The target is a bacterial SCP2 domain-containing protein. The site considered here spans a patch of strands and the neighbouring helices, and the binder is an antibody Fv.

Target sequence: MAQMNSIPEEISQFLTQHSGHLDTIPQIINLAFSGERKPEAWHVRIPGKQIVRGFNKAAPVTVMLPHKTWKKLLKKDDNAMWRKALADGQIHIHGDKTATAAFAALFDKNGVAAAAS

Starting Fv: VH: QVQLVQSGAEVKKPGSSVKVSCKASGGNILIPPLGWVRQAPGQGLEWVGSVILLVDLDNYARKFQGRVTITADKSSNIAYMELTSLRFEDTAVYYCARERQGYRRGGGGSIYSYLYVWGQGTTVTVSS VL: QSALTQPPSASGSPGQSVTISCTGTYNDVRNYDPFSWYQQHAGKVPKLMIFEFSKRPSGVPDRFSGSKSGNTASLTVSGLQAEDEADYYCSSKDSKLGIYVFGGGTKLTVL

Folding the sequences together gives this model.
């Protein structure tokens, strides 16, 4: 669909794309986007999928990327593209070691899931 | 292809301040942290600090807390490190360095970081 | 006062192999990212030689290798050459504190 989405709608789309694995990541996540006229930070409370504007300093993980890259990754909905963006340094994941590993592992789930289920 | 170019040498008096610039080319300074490392004459490498500029999260070493501020001009892709209340022992070469992250797959996965590109260094001499 | 301990010096003759160690403590190492190694010639900027304990960036000769065992990382320089004479630093990010730590450095002399 070629519709313009608000950032909360984009975040909701991301959560839907990974809905089967949200229990594997931290319950509070910051998402911050560059390339806007002003930087935008959002935080997400899981499992309720509460999307709130603003940075939450209690969140154990902060995920940062250009907004343009974020939209491209959402449109493709392909974990290999997420892994490539991470490897290319377009995505920076900040936080404690367990939380950052848990978040990054979202993009491994489909890479291993060649198994039928 | 990322290059970091720093401002020229500075001679400063005790009690003054210095502001060292670091211009990134081939990349943007907002998302990977840009860190600062110093080296006093004949000494090893010492972490000063970094800021994640997109969200203003600082990670200053304890000994510099309250004396160091890292800022940026994102339109020109230049970061600045300002060190205040200069002392003789602040005489050093100051490097900016850009962090890169790797992802180690398997075993639950992990994010790790390292400093992969360094600026040429800026000599700051504190002398009366 | 470094959390990463390196020998202050190492030496070898041309053609030999030299290994430089870097040891962290058990309590600190659980928060440390995989170790990196930097080469610094006198008056020059540090250059990344090894990351993730054993990976070489593009352009670093394969005679530079890294390994780990327990809390100790090792840099091995084989086929030693005169231009390998430099200071070598190990480093890691403390992921809990978000800061980088460096070993005290090892001066490698080529005899």
């Amino acid at each position: 669909m070629a519709q313009m989405n608000s950032i909360p709608e984009e975040i909701s789309q991301f959560l839907t794309q990974h809905s089967g694995h949200l229990d594997t990541i931290p319950q509070i996540i910051n998402l911050a986007f560059s390339g806007e006229r002003k930087p935008e930070a959002w935080h997400v409370r899981i499992p309720g999928k509460q999307i709130v504007r603003g940075f939450n300093k209690a969140a154990p993980v902060t995920v940062m990327l250009p907004h343009k890259t974020w939209k491209k990754l959402l449109k493709k909905d392909d974990n290999a593209m997420w892994r490539k963006a991470l490897a290319d340094g377009q995505i920076h994941i900040h936080g404690d070691k367990t939380a950052t590993a848990a978040f990054a592992a979202l993009f491994d789930k489909n890479g291993v899931a060649a198994a039928a289920s | 292809q990322v290059q970091l170019v720093q401002s020229g040498a500075e001679v400063k008096k005790p009690g003054s301040s210095v502001k060292v610039s670091c211009k990134a080319s081939g990349g943007n300074i907002l998302i990977p942290p840009l860190g600062w490392v110093r080296q006093a004459p004949g000494q090893g490498l010492e972490w000063v600090g970094s800021v994640i500029l997109l969200v203003d999260l600082d990670n200053y070493a304890r000994k510099f807390q309250g004396r160091v501020t890292i800022t940026a001009d994102k339109s020109s892709n230049i970061a600045y490190m300002e060190l205040t209340s200069l002392r003789f022992e602040d005489t050093a070469v100051y490097y900016c360095a850009r962090e890169r992250q790797g992802y180690r797959r398997g075993g639950g996965g992990s994010i790790y970081s390292y400093l992969y590109v360094w600026g040429q260094g800026t000599t700051v001499t504190v002398s009366s | 006062q470094s959390a990463l301990t390196q020998p202050p010096s190492a030496s070898g003759s041309p053609g030999q192999s030299v290994t430089i160690s870097c040891t962290g403590t058990y309590n600190d190492v659980r928060n440390y990212d995989p170790f990196s190694w930097y080469q610094q010639h006198a008056g020059k900027v540090p250059k990344l030689m090894i990351f993730e304990f054993s990976k070489r960036p593009s352009g670093v000769p394969d005679r530079f290798s890294g390994s780990k065992s327990g809390n100790t990382a090792s840099l091995t320089v084989s086929g030693l050459q005169a231009e390998d004479e430099a200071d070598y630093y190990c480093s890691s990010k403390d992921s809990k504190l978000g800061i980088y730590v460096f070993g005290g450095g090892t001066k490698l002399t080529v005899l």

Numbering is sequential along each chain rather than by an antibody scheme. Binder residues carry VH or VL, and unprefixed residues belong to the target. Structures and outcomes alike are computed, not measured: each effect reflects how a predicted interface scores.

At the start, CDR-H1 and CDR-H2 lay hydrophobic side chains on the strands around M64, H92 and H94. CDR-H3 reaches from I93 across the helices to D108, while VL meets K97. Each mutant is made from the running best and compared with it.

VL G98F puts an aromatic ring in CDR-L3, where the glycine has no lasting contact with the target. Predicted binding is improved. The phenylalanine rests against H94 and G95, and the backbone of VH G106 gains a hydrogen bond to D108. The ring probably helps by covering surface that glycine cannot reach. This mutation is carried forward.

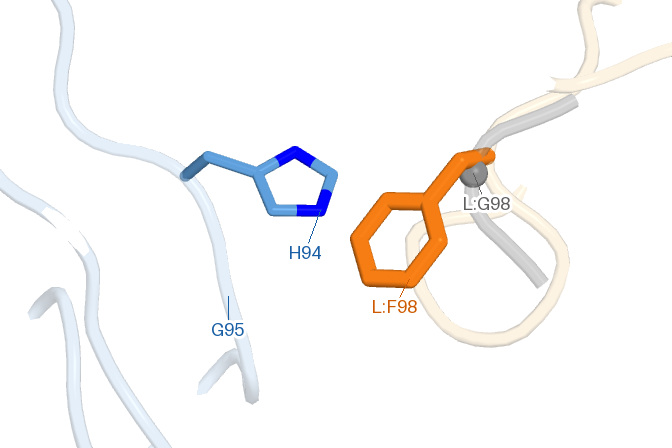
VL G98F beside H94 and G95, with the old residue in gray, the new one in orange and the target's residues in blue. Each close-up shows one of several predicted models, with close polar atoms joined by dashes; the discussion ignores those that don't recur across predictions.

VH I31L moves the branch point of a CDR-H1 side chain that touches S34, M64, L65, P66 and H92. Predicted binding is essentially unchanged. Leucine keeps M64, L65 and H92, which suggests that the other contacts are dispensable.

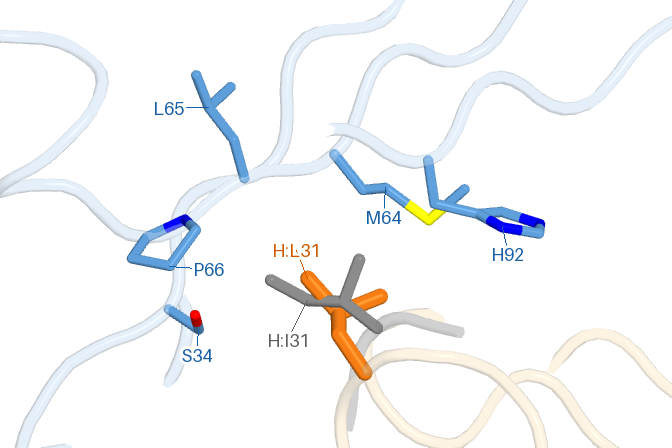
VH I31L with S34, M64, L65, P66 and H92.

VH L57S substitutes a small polar residue for a CDR-H2 leucine lying against F55 and H94. The mutant scores about level with the running best. Serine only grazes H94. Elsewhere, VH P32 takes over from VH I31 at H92, and contacts with F33 and L86 lapse. The leucine seems to contribute little.

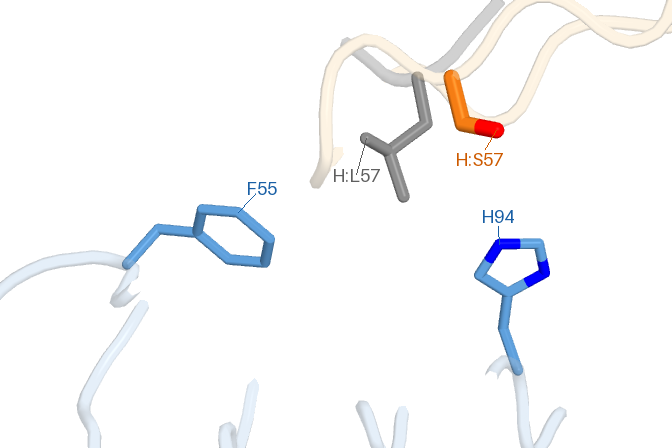
VH L57S with F55 and H94.

VH S110W enlarges a CDR-H3 residue that just brushes A101. The result is expected to bind about as well as before. Tryptophan leans on K97, while VH L57 loses touch with F55, so the extra bulk apparently brings no net benefit.

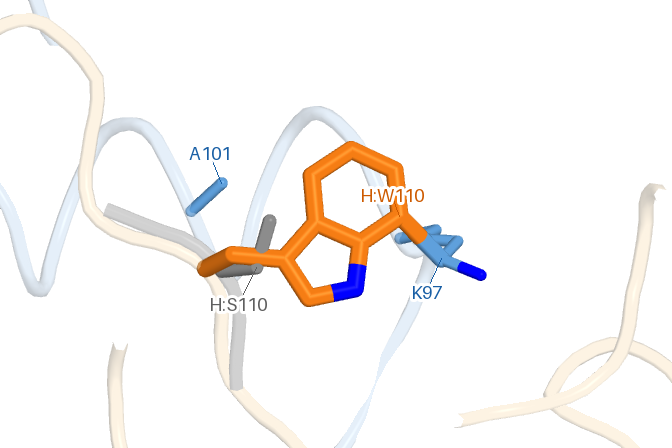
VH S110W with K97 and A101.

VL F98H makes the ring against H94 and G95 smaller and more polar. Predicted binding holds steady. Histidine keeps both contacts, although the hydrogen bond from VH G106 to D108 disappears. Having a ring here may matter more than how hydrophobic it is. The running best retains phenylalanine.

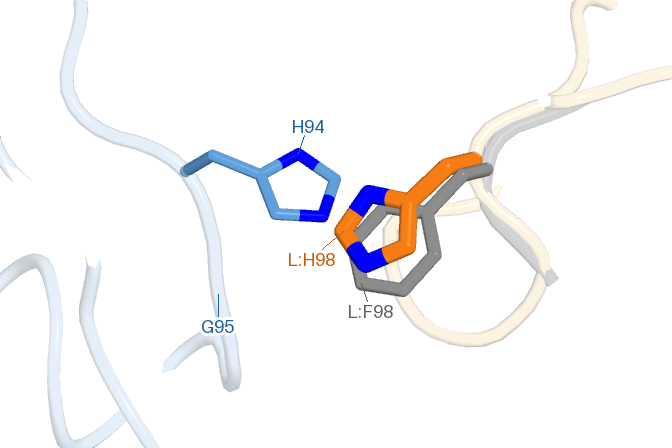
VL F98H with H94 and G95.

VH L54K places a charge in CDR-H2, where leucine nestles among A32, F33, S34, P39 and M64. This mutant is expected to be a weaker binder. Lysine keeps only S34. In addition, VH I31 loses P66, VH V55 loses M64, and VH G106 no longer bonds to D108. A mostly nonpolar patch probably cannot repay the cost of stripping water from a charged group.

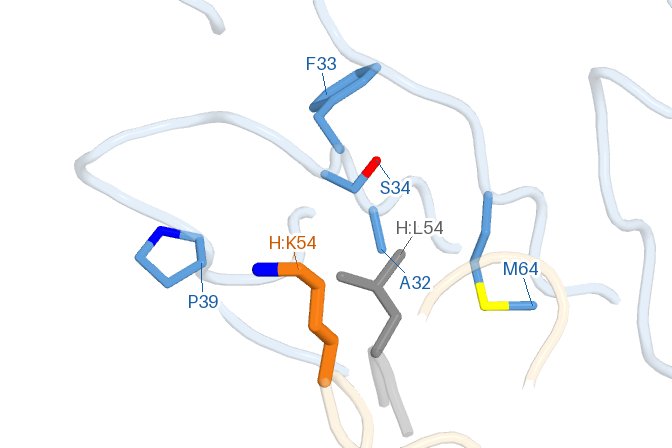
VH L54K with A32, F33, S34, P39 and M64.

VH G106P stiffens CDR-H3 at the glycine whose backbone bonds to D108. By the score, little changes. Proline, which has no backbone NH to donate, makes no persistent contact with the target. That hydrogen bond therefore looks optional.

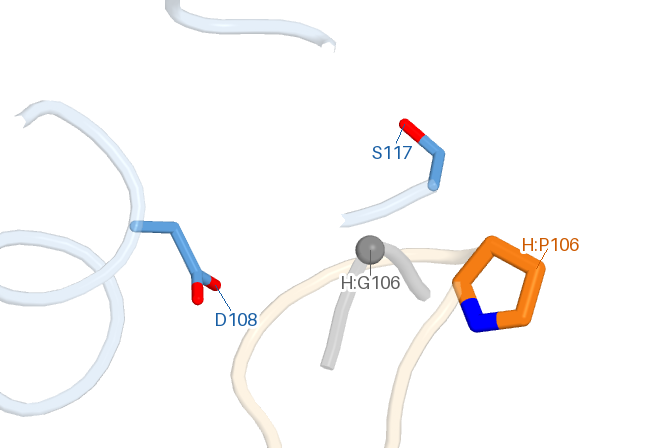
VH G106P with D108 and S117.

VL S95G removes a CDR-L3 side chain in faint contact with G95 and K97. Predicted binding stays about the same. Glycine skims the same two residues, implying that the serine hydroxyl does little for the interface.

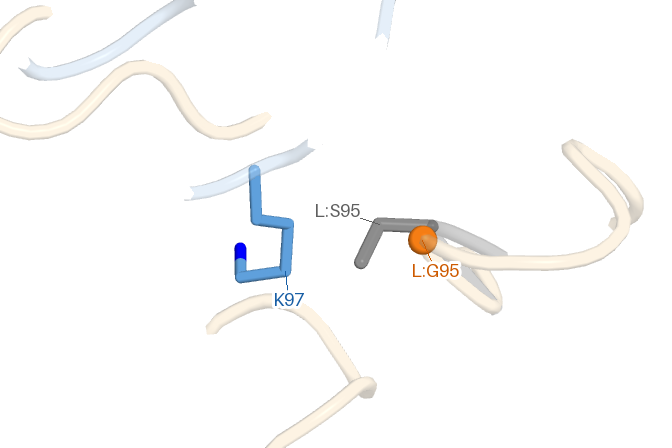
VL S95G with K97.

VH G106R introduces a long, positive side chain at the glycine bonded to the acidic D108. The mutant is comparable to the running best by the score. Arginine forms no salt bridge or other stable contact, and the backbone bond is lost. As with proline, the interface seems able to do without it.

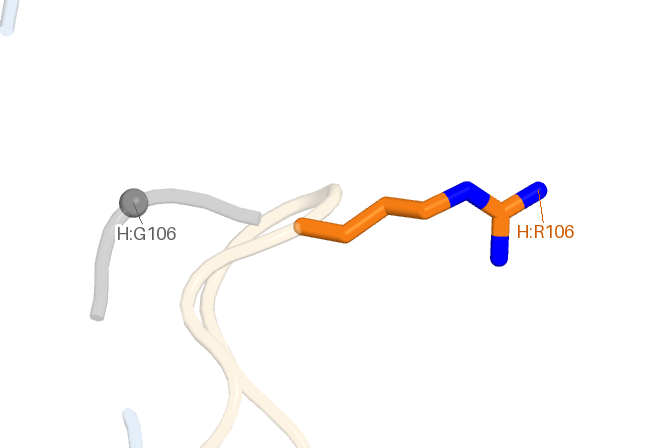
VH G106R, with the old binder overlaid on the new pose and no target residue near enough to draw.

VH L57Q offers a polar amide in place of the leucine touching F55 and H94. No real shift in binding is predicted. Glutamine makes only glancing contact with H94, and VH P32 picks up H92. Together with the serine mutant, this suggests that the position need not be hydrophobic.

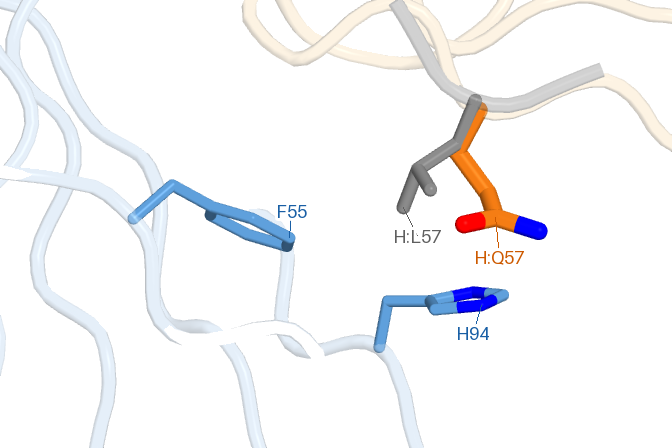
VH L57Q with F55 and H94.

VL Y100W enlarges a CDR-L3 aromatic residue that has no consistent contact with the target. The mutant is superior by the score. Tryptophan has no such contact either, while VH I111 loses I93 and VL F98 loses G95. The contacts do not explain the gain, though an indirect effect on loop support or on packing between VH and VL is possible. The running best now carries VL G98F/Y100W.

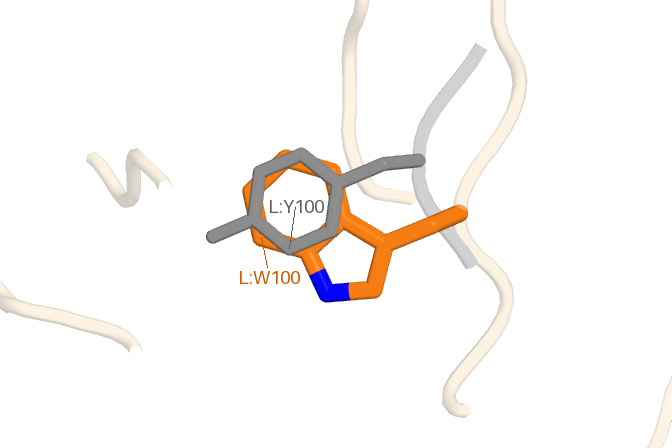
VL Y100W, with no target residue near enough to draw.

VH Y103F deletes the hydroxyl of a CDR-H3 tyrosine that lies against R83, L86 and A104 and hydrogen-bonds to D108 and the A104 backbone. Predicted binding is effectively unchanged. Phenylalanine forfeits both bonds but keeps the packing and extends it to A105 and D108, while VH Q101 loses its packing against I93. The ring probably supplies most of this residue's value.

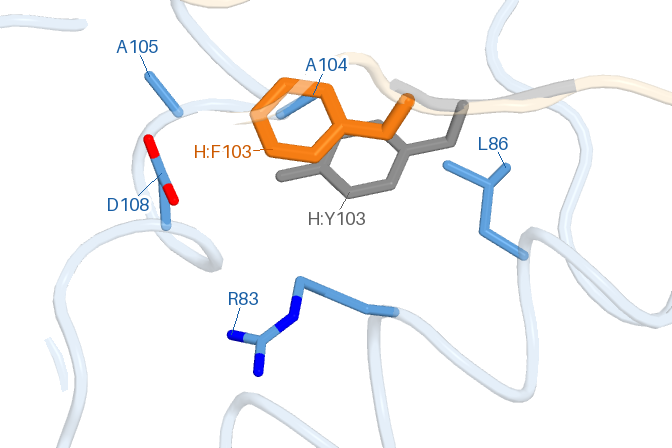
VH Y103F with R83, L86, A104, A105 and D108.

VH G108L adds a hydrophobic side chain where CDR-H3 passes lightly over A101, A102 and A105. A binder of similar strength is expected. Leucine settles on K97 instead, VH R105 bonds to the D108 backbone, and VH I111 regains I93. These gains may be offset by the loss of glycine's backbone freedom.

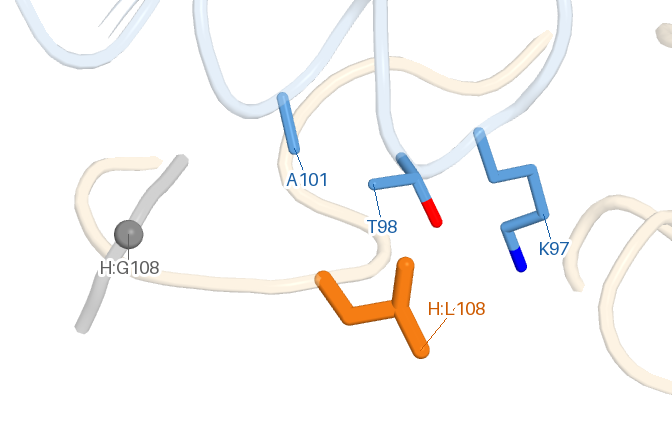
VH G108L with K97, T98 and A101, the old binder overlaid on the new pose.

VH Q101V puts a short, branched, nonpolar residue in CDR-H3, where glutamine touches H92 and I93 and hydrogen-bonds to the I93 backbone. Predicted binding is reduced. Valine contacts L86 and H92, and VH I111 also reaches L86, but the bond to I93 is gone, as is the one from VH G106 to D108. The likely cost is leaving a strand's backbone without its polar partner.

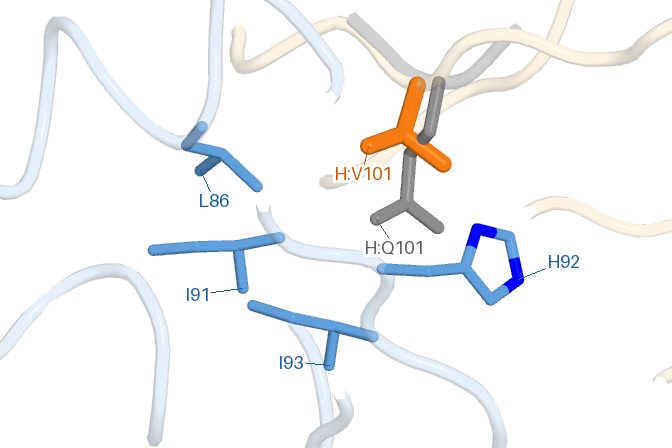
VH Q101V with L86, I91, H92 and I93.

VH Q101N shortens that same glutamine, at H92 and I93, by one methylene. The score is on a par with the running best. Asparagine keeps the bond to the I93 backbone and both touches and bonds to H92. Elsewhere, VH N28 bonds to S34 and VH I111 regains I93. Set beside valine, this points to the amide, more than the length, as the useful feature.

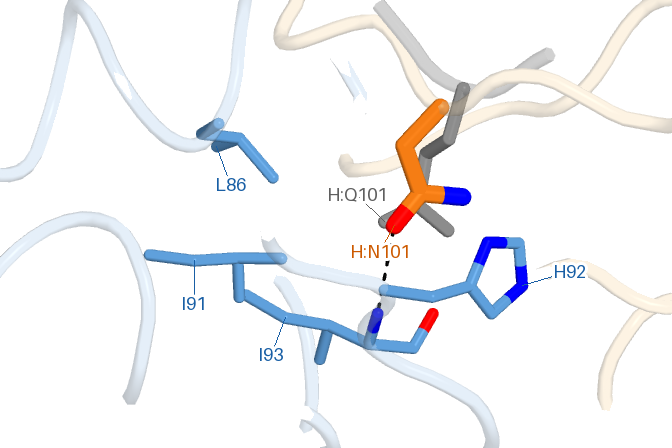
VH Q101N with L86, I91, H92 and I93.

VH I111S exchanges a CDR-H3 isoleucine resting on T100 and A104 for a small polar residue. Predicted binding is much as before. Serine hydrogen-bonds to K97 through both backbone and side chain, and VL D33 forms a salt bridge with that lysine. VH Q101 trades packing on I93 for a bond to H92, while VH Y103 gains I93 but loses R83 and its bond to D108. New polar contacts plausibly compensate for the lost packing.

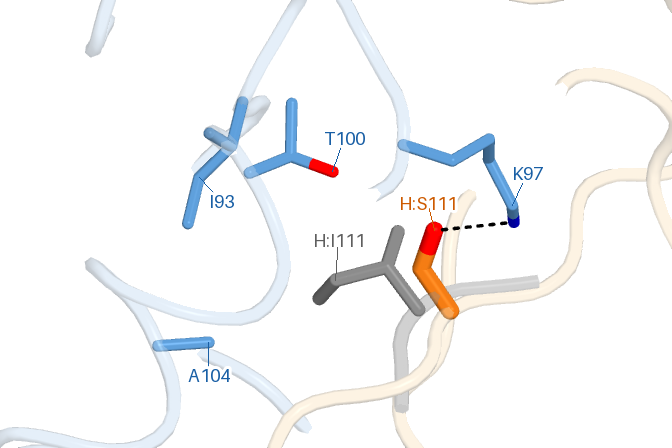
VH I111S with I93, K97, T100 and A104.

The best design overall is VL G98F/Y100W, with VH unaltered. It is expected to be a stronger binder than the starting Fv, and its interface is predicted with confidence.

Final Fv: VH: QVQLVQSGAEVKKPGSSVKVSCKASGGNILIPPLGWVRQAPGQGLEWVGSVILLVDLDNYARKFQGRVTITADKSSNIAYMELTSLRFEDTAVYYCARERQGYRRGGGGSIYSYLYVWGQGTTVTVSS VL: QSALTQPPSASGSPGQSVTISCTGTYNDVRNYDPFSWYQQHAGKVPKLMIFEFSKRPSGVPDRFSGSKSGNTASLTVSGLQAEDEADYYCSSKDSKLFIWVFGGGTKLTVL

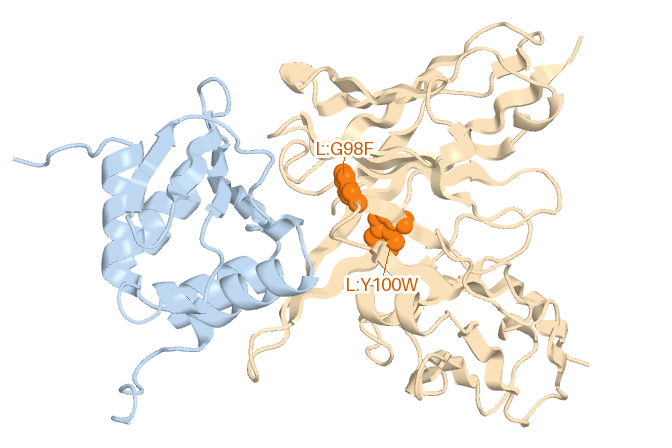
The whole final complex, with the target in pale blue, the binder in pale orange and the side chains of VL G98F/Y100W as orange spheres.

For this target, the predictions favor hydrophobic cover over the strands, supplied by VH I31, VH I52, VH L54 and VH V55 around M64. The case is clearest for VH L54, in the patch it shares with A32, F33 and P39. They also favor an amide at VH 101 to bond with the I93 backbone, and they accept either tyrosine or phenylalanine at VH 103 against the helices. In CDR-L3 they prefer a ring at VL 98 beside H94, phenylalanine or histidine, and tryptophan at VL 100, whose role appears indirect.

The substitutions to avoid are lysine at VH 54 and valine at VH 101, and by inference other charged residues at the first or nonpolar ones at the second. VH 57, VH 106, VH 108, VH 110, VH 111 and VL 95 tolerate the replacements tried, but extra contacts with K97 bring no predicted gain.